User: The target is a thioredoxin-like fold domain-containing protein from Candidatus Hadarchaeia.

Target sequence: MADVRIEVFVAWPPTSQCKKLIDTVKKVVAEFGERIEVDIYYRGQPYPVEPTAGFIAARKTLFIPAILVDGKVLAEKELPTEETLREVIKNKLGVFT

Starting minibinder: NIIYRIRYLIRNPNPNNRESRYRFREGMRRVVREARRRLGDREEVLEELEMIIEGAESVSDAGEDPEDIRALFDAAVELLRRLLALLQ

This is the structural model for those sequences.
């Protein structure tokens, strides 16, 4: 069971910005290992897993690319920086120094 | 009337400039809205229709990269073909 769940919502086929978000997420998440679940959804395609209630509530109004952390929108349309994403994950995991 | 509009969009995506892309997006939204009205009660098509409606917003996801624009408009034309099939 993962401690933090990240949901990434992108176009189908993914645009270059969508691919960049996916790469950013993979790079940052690798720092935290198995504690992070990453689920990628492609607009207009069946979801591979049950989305969070927060994603379901927001999905019709989200601008792509979008990223949610534990069911709350972190960013949409604009890419988060690696540092912003890292800080959010650290706060969720209770990792400080 | 909706069939004619869908076929027109399929034949004329014209992604070359912002105005043409805007007009295509408006056309997509109109035919999707009408399709929802006509098909919204049909249990067997509801999941497919919702996926088409969700996918139709992807045309708005294009930035200025020509390859991304082309790919999204090609996907939009495919969505329109799926919609046409549901209406026939």
């Amino acid at each position: 069971m993962a401690d933090v769940r990240i949901e990434v919502f992108v176009a189908w086929p993914p645009t270059s910005q969508c691919k960049k978000l996916i790469d950013t997420v993979k790079k940052v998440v690798a720092e935290f290992g198995e504690r992070i679940e990453v689920d990628i959804y492609y607009r207009g395609q069946p979801y591979p897993v049950e989305p969070t209630a927060g994603f379901i509530a927001a999905r019709k109004t989200l601008f792509i690319p979008a990223i949610l952390v534990d069911g709350k929108v972190l960013a949409e349309k604009e890419l988060p920086t690696e540092e912003t994403l890292r800080e959010v994950i650290k706060n969720k995991l209770g990792v400080f120094t | 009337n909706i069939i004619y509009r869908i076929r027109y969009l399929i034949r004329n995506p014209n992604p070359n400039n912002r105005e043409s892309r805007y007009r295509f997006r408006e056309g997509m939204r109109r035919v999707v809205r009408e399709a929802r009205r006509r098909l919204g009660d049909r249990e067997e098509v509801l999941e497919e229709l919702e996926m088409i409606i969700e996918g139709a917003e992807s045309v708005s996801d294009a930035g200025e990269d020509p390859e991304d624009i082309r790919a999204l408009f090609d996907a939009a034309v495919e969505l329109l073909r799926r919609l046409l099939a549901l209406l026939q």

Advisor: All structures and binding outcomes here are computational predictions, and none has been measured.

User: For the first trial, how does the binder substitution D61W compare with the start: better, worse or a tie?

Advisor: Worse, by prediction. A bulky aromatic replaces a small acid on helix 3. Neither version docks convincingly, so contacts cannot explain the drop. The start remains the reference, meaning the best design so far.

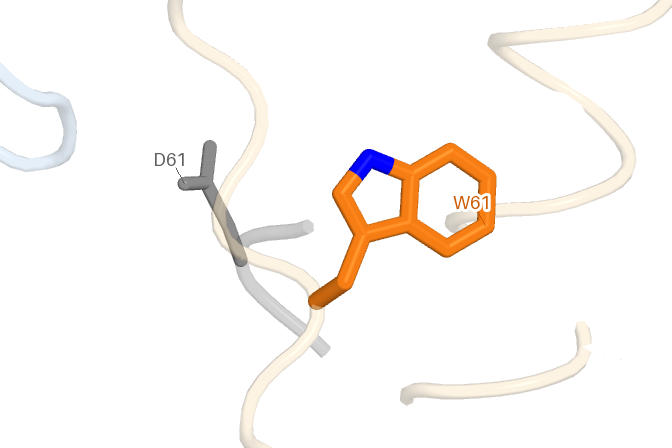
D61W in overlaid binders, with the old side chain gray and the new one orange; target residues, blue in these close-ups, are too distant to appear. In every panel, a dashed line is a polar contact in that particular model; the text follows the consensus of the predictions, so the two can differ.

User: Is D61A/A75V better, worse or the same as the reference?

Advisor: Predicted binding is worse. The pair removes a charge from helix 3 and enlarges a nonpolar side chain on helix 4. There is still no reliable binding geometry to interpret, and neither is kept.

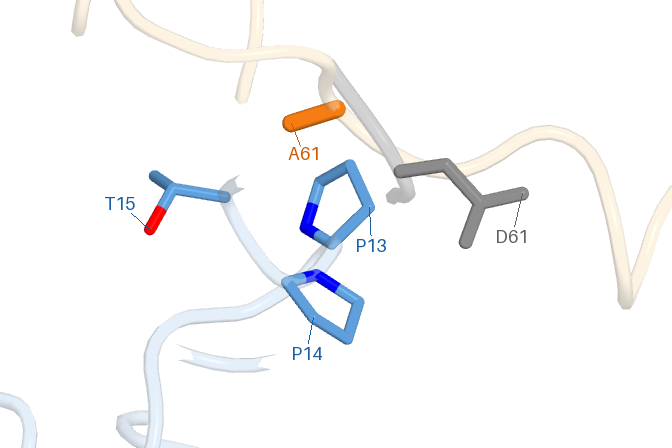
D61A in overlaid binders, with target Pro13, Pro14 and Thr15.

User: In what direction, if any, does M51L/E57Q move binding?

Advisor: Upward, in the model. A defined interface now appears: on helix 3, Leu51 rests against target Gln45 and Pro46, while Gln57 lies against target Arg43 and hydrogen-bonds to it. Leucine offers a nonpolar surface to proline, and glutamine's amide can accept a hydrogen bond from arginine. Either could be responsible, and both enter the reference.

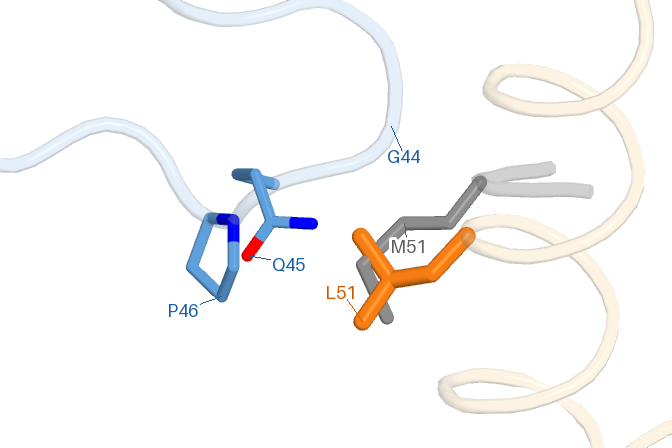
M51L beside target Gly44, Gln45 and Pro46.

User: Evaluate L51T/D68L/A71Q against the reference.

Advisor: It is predicted to underperform badly, with no dependable placement on the target. In the reference, Asp68 on helix 4 contacts target Thr15 and hydrogen-bonds to the backbone and side chain of target Ser16. Leucine's side chain cannot make those bonds. Threonine also shortens binder position 51, and glutamine adds bulk where Ala71 grazes target Pro13, so the cause is uncertain.

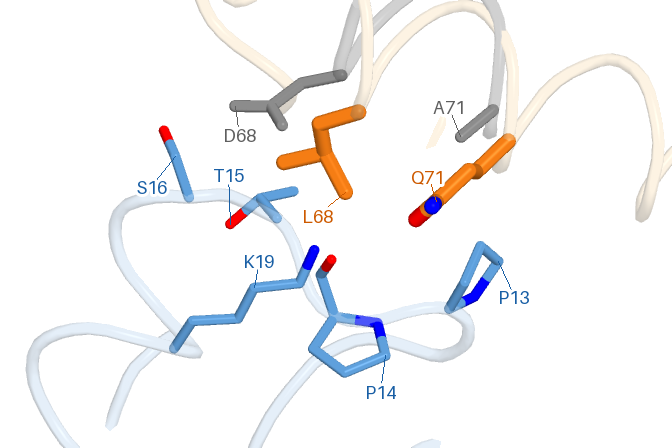
D68L/A71Q superimposed on the reference complex, near target Pro13, Thr15 and Ser16.

User: Is E54D/S58N/D68N neutral for binding?

Advisor: No, it is predicted to be highly detrimental, and the docking becomes uncertain. In the reference, Glu54 on helix 3 leans on target Arg43 and Gly44, while binder Ser58 only brushes target Ala11, Trp12 and Arg43. D68N removes the charge beside target Ser16. This trial alone cannot separate the three effects.

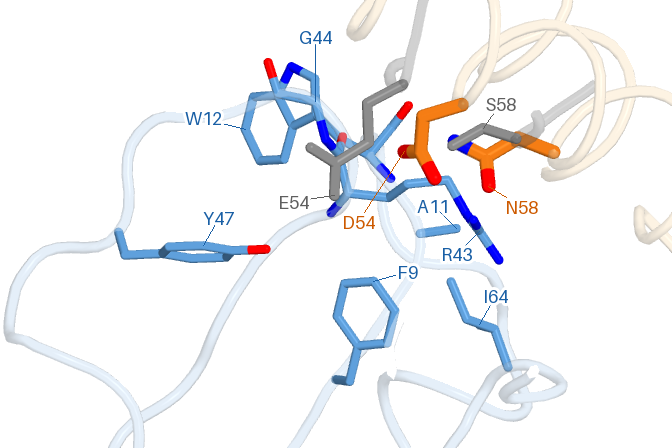
E54D/S58N superimposed on the reference complex, near target Ala11, Trp12, Arg43 and Gly44.

User: Does L51H/D65W/A71E make the association less stable?

Advisor: Yes, much less stable in the prediction, with no clear binding mode. Histidine puts a polar ring where Leu51 meets target Gln45 and Pro46. The binder's loop residue Asp65 and its Ala71 only skim target Ser16 and Pro13, respectively, and larger replacements may fit poorly. None is carried forward.

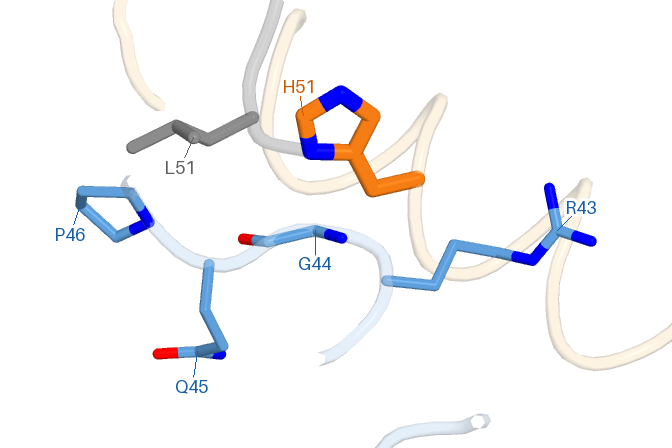
L51H superimposed on the reference complex, beside target Arg43 through Pro46.

User: How would you tag E54R/D61Y: better, worse or a tie?

Advisor: Worse, by a wide computed margin. Binder Asp61 forms a salt bridge with target Arg43 and touches target Ala11 and Ile64. The variant removes this acid and turns another beside Arg43 into a positive residue. Lost attraction and added repulsion are plausible causes, though the variant cannot be placed reliably.

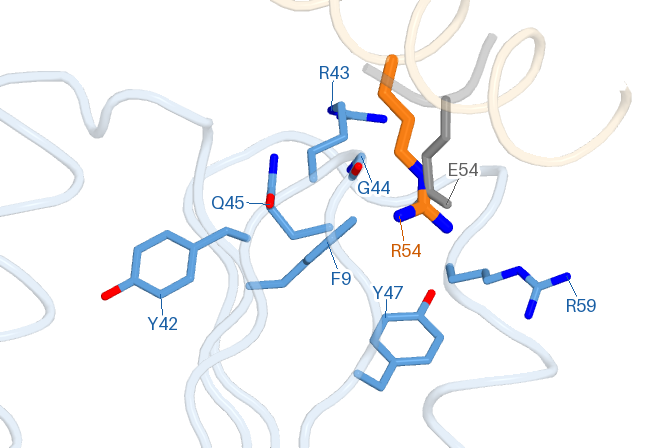
E54R superimposed on the reference complex, near target Arg43, Gly44 and Arg59.

User: Is D61E alone better, worse or the same?

Advisor: Far worse, according to the prediction, and the binder has no settled position. Glutamate keeps the charge that pairs with target Arg43 but adds a methylene group. In this reference, charge alone is apparently insufficient, and reach may matter too.

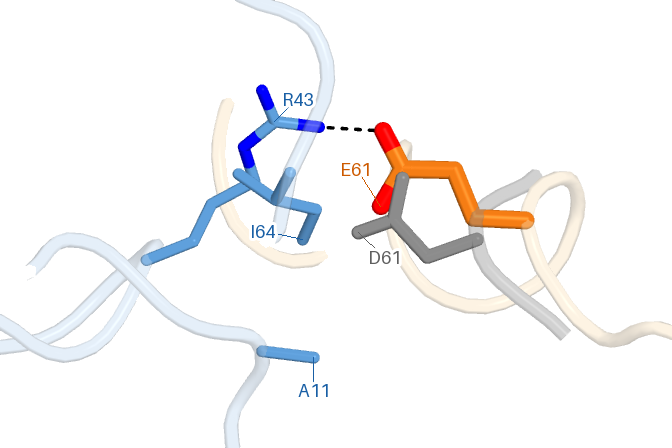
D61E with target Ala11, Arg43 and Ile64.

User: Which way, if any, does E54D/S58N/D65E shift binding?

Advisor: Upward, as modelled, making this the new reference. Where serine makes only glancing contact, Asn58 sits against target Ala11 and hydrogen-bonds to the backbones of target Trp12 and Arg43, plus the Arg43 side chain. Binder Asp54 adds a hydrogen bond to the target's Gly44 backbone, while Glu65 still only skims target Ser16. Binder Leu72 gains contact with target Pro13, and Leu51 leaves target Pro46.

E54D/S58N also appears in the unfavorable variant containing D68N, which casts suspicion on D68N, although D65E differs too.

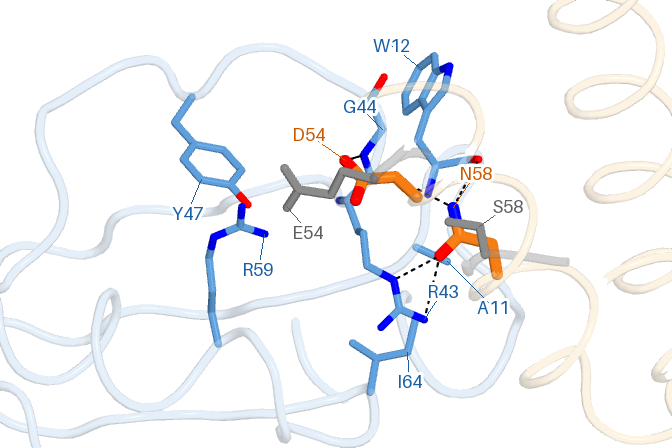
E54D/S58N with target Ala11, Trp12, Arg43, Gly44 and Arg59.

User: Assess how L51M affects this binder.

Advisor: It probably outperforms the reference in predicted binding, and it is kept. Leu51 now touches only target Gly44, whereas the restored methionine spans Gly44, Gln45 and Pro46, perhaps because its longer, flexible chain follows that surface better. Binder Glu50 also gains a salt bridge with target Lys60, though Asp54 loses its contacts with target Arg43 and Gly44.

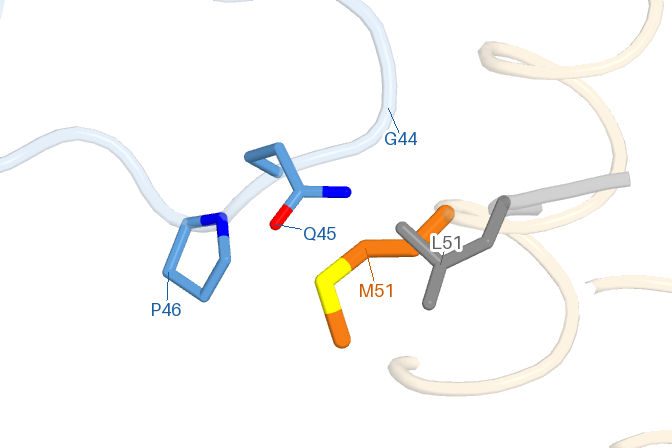
L51M beside target Gly44, Gln45 and Pro46.

User: Is N58H a neutral change?

Advisor: No, the model finds it severely detrimental and gives no trustworthy complex. Asparagine's compact amide both donates and accepts hydrogen bonds at target Trp12 and Arg43. Histidine's larger ring probably cannot reproduce that geometry.

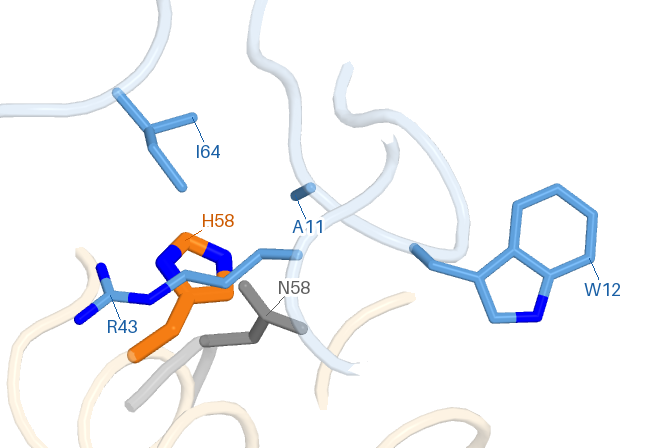
N58H with target Ala11, Trp12, Arg43 and Ile64.

User: Does D68A/A71R destabilize the association?

Advisor: Yes, predicted stability falls sharply, leaving the binder's placement unresolved. Alanine cannot supply Asp68's hydrogen bonds to target Ser16, and arginine introduces a long, charged chain near target Pro13. The loss of Asp68 fits the earlier results, but Arg71 may contribute.

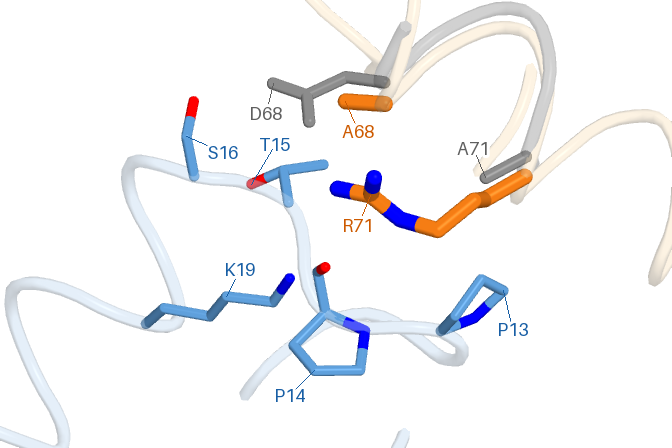
D68A/A71R superimposed on the reference complex, near target Pro13, Thr15, Ser16 and Lys19.

User: Classify N58S as better, worse or a tie.

Advisor: Worse, with a large predicted loss. Serine scarcely reaches target Ala11, Trp12 and Arg43, and asparagine's hydrogen bonds disappear. So do the salt bridges from binder Glu50 and Asp54 to target Lys60 and Arg59, respectively. Regained hydrogen bonds from Asp54 to target Gly44 and from Gln57 to target Arg43 do not compensate. This reversal isolates the value of Asn58, which stays.

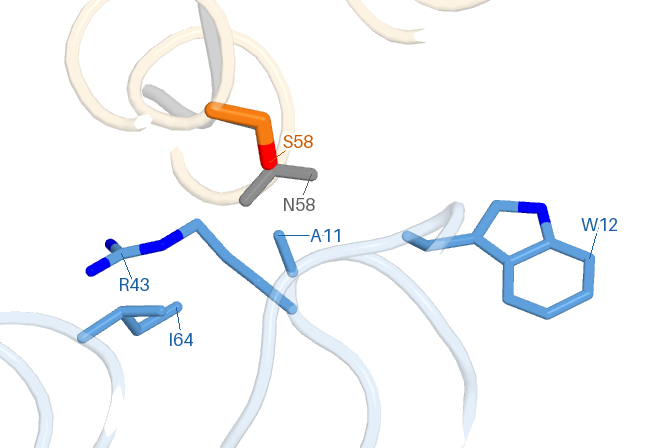
N58S with target Ala11, Trp12, Arg43 and Ile64.

User: Does A75Q bind better, worse or the same?

Advisor: About the same, by prediction. On helix 4, glutamine settles against target Trp12 and Pro13, which alanine hardly reaches, while binder Met51 loses contact with target Gly44. The added packing brings no clear net benefit, so the reference keeps Ala75.

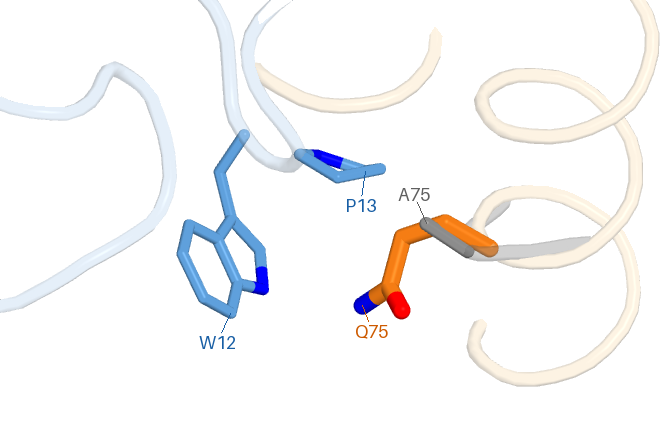
A75Q beside target Trp12 and Pro13.

User: In what direction, if any, does E26D/D61E/A85G take binding?

Advisor: Upward, in the prediction, and all three are carried forward. Glu61 retains the salt bridge to target Arg43 and the contact with target Ile64, adding a hydrogen bond to the Ile64 backbone and packing against neighboring Phe63. Binder Asp54 regains target Arg43 and Gly44, while Met51 loses target Gly44 and Pro46, and Leu72 loses target Thr15.

D61E alone is strongly unfavorable in an earlier reference, so its extra reach may suit only the remodelled interface with Asp54 and Asn58. Binder positions 26, on helix 2, and 85, on helix 4, make no lasting target contact, but indirect contributions cannot be excluded.

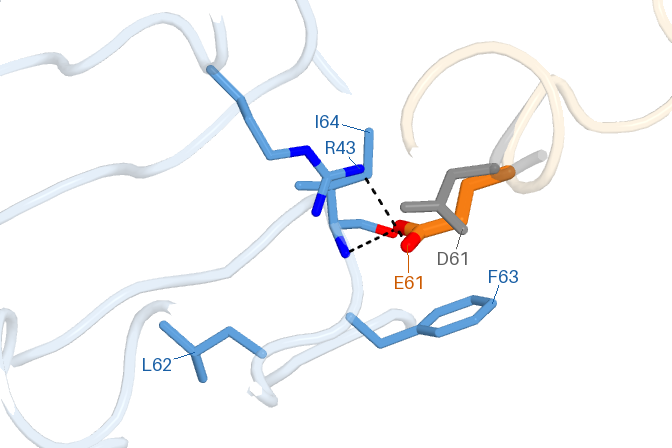
D61E with target Arg43, Leu62, Phe63 and Ile64.

User: How does Q57A measure up to the reference?

Advisor: It probably underperforms, going by the model. Gln57 lies along target Arg43, and alanine seems too short to maintain that packing. Binder Asp54 also loses its hold on target Arg43 and Gly44, although Met51 regains target Gly44 through Pro46. Gln57 stays.

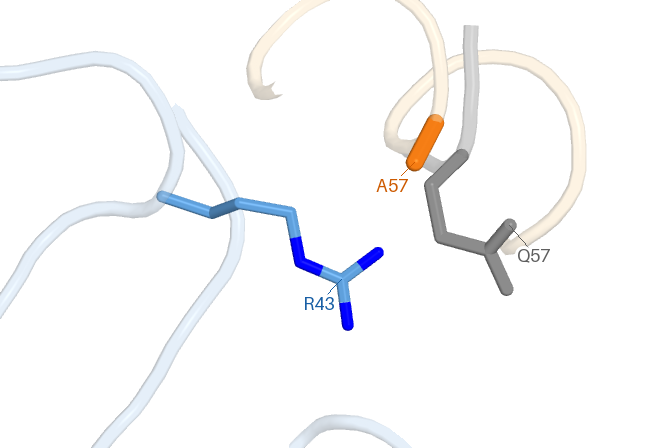
Q57A beside target Arg43.

User: Is D68N by itself neutral?

Advisor: No, it is predicted to be very damaging, with no well-defined docking. Asparagine is nearly aspartate's size, but it is uncharged and replaces an acceptor oxygen with a donor group. The target's Thr15 and Ser16 site therefore appears to need a carboxylate, which could also explain the earlier losses involving binder position 68.

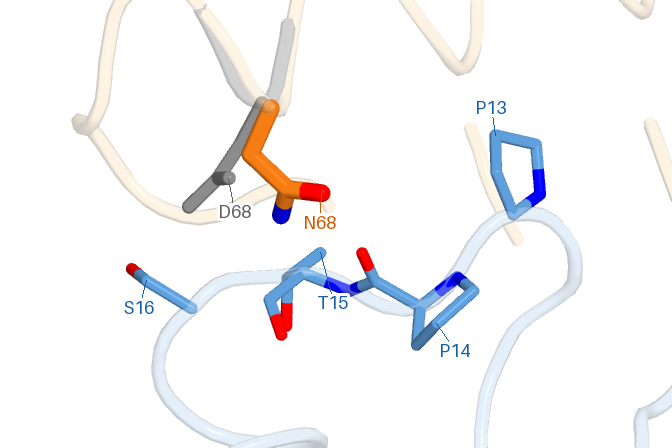
D68N superimposed on the reference complex, beside target Pro13 through Ser16.

User: Does D54P/N58M make the complex less stable?

Advisor: Yes, it is expected to be far less stable, and no reliable arrangement emerges. Proline removes Asp54's salt bridge to target Arg59 and its hydrogen bond to target Gly44, and may distort helix 3. Methionine lacks the amide that links Asn58 to target Trp12 and Arg43. Either could account for the loss.

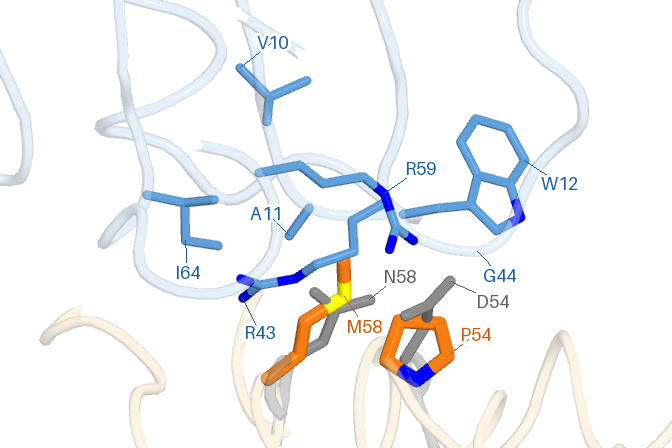
D54P/N58M superimposed on the reference complex, near target Trp12, Arg43, Gly44 and Arg59.

User: Which design is best overall?

Advisor: The one carrying E26D/E54D/E57Q/S58N/D61E/D65E/A85G, with Met51 restored. Its predicted binding is far better than the start's, and its interface is modelled with confidence.

Final sequence: NIIYRIRYLIRNPNPNNRESRYRFRDGMRRVVREARRRLGDREEVLEELEMIIDGAQNVSEAGEEPEDIRALFDAAVELLRRLLGLLQ

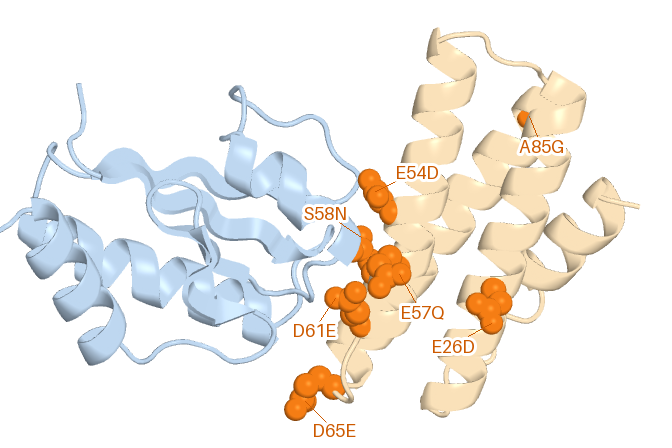
The final complex, with the target pale blue, the binder pale orange and side chains that differ from the start as orange spheres.

User: What does this target want from a binder?

Advisor: The predictions favor closely fitted polar side chains on helix 3, gathered around target Arg43. Binder position 58 needs a compact amide to bond with that arginine and the nearby backbone, and glutamine at 57 supplies packing. Acids flank them: Asp54 engages target Gly44 and Arg59, while Glu61 pairs with target Arg43 and reaches Phe63 and Ile64. The preferred acid length at 61 appears to depend on the rest of the binder.

On helix 4, the models favor aspartate at 68 against target Thr15 and Ser16, with nonpolar Leu72 resting on target Pro13.

They disfavor neutralizing Asp68, replacing Asn58 with serine or histidine, and trimming Gln57 to alanine. Variants lacking an acid at 54 or 61 also fare poorly, though mostly in combination with other substitutions. Extra contact alone, as with glutamine at 75, need not improve predicted binding.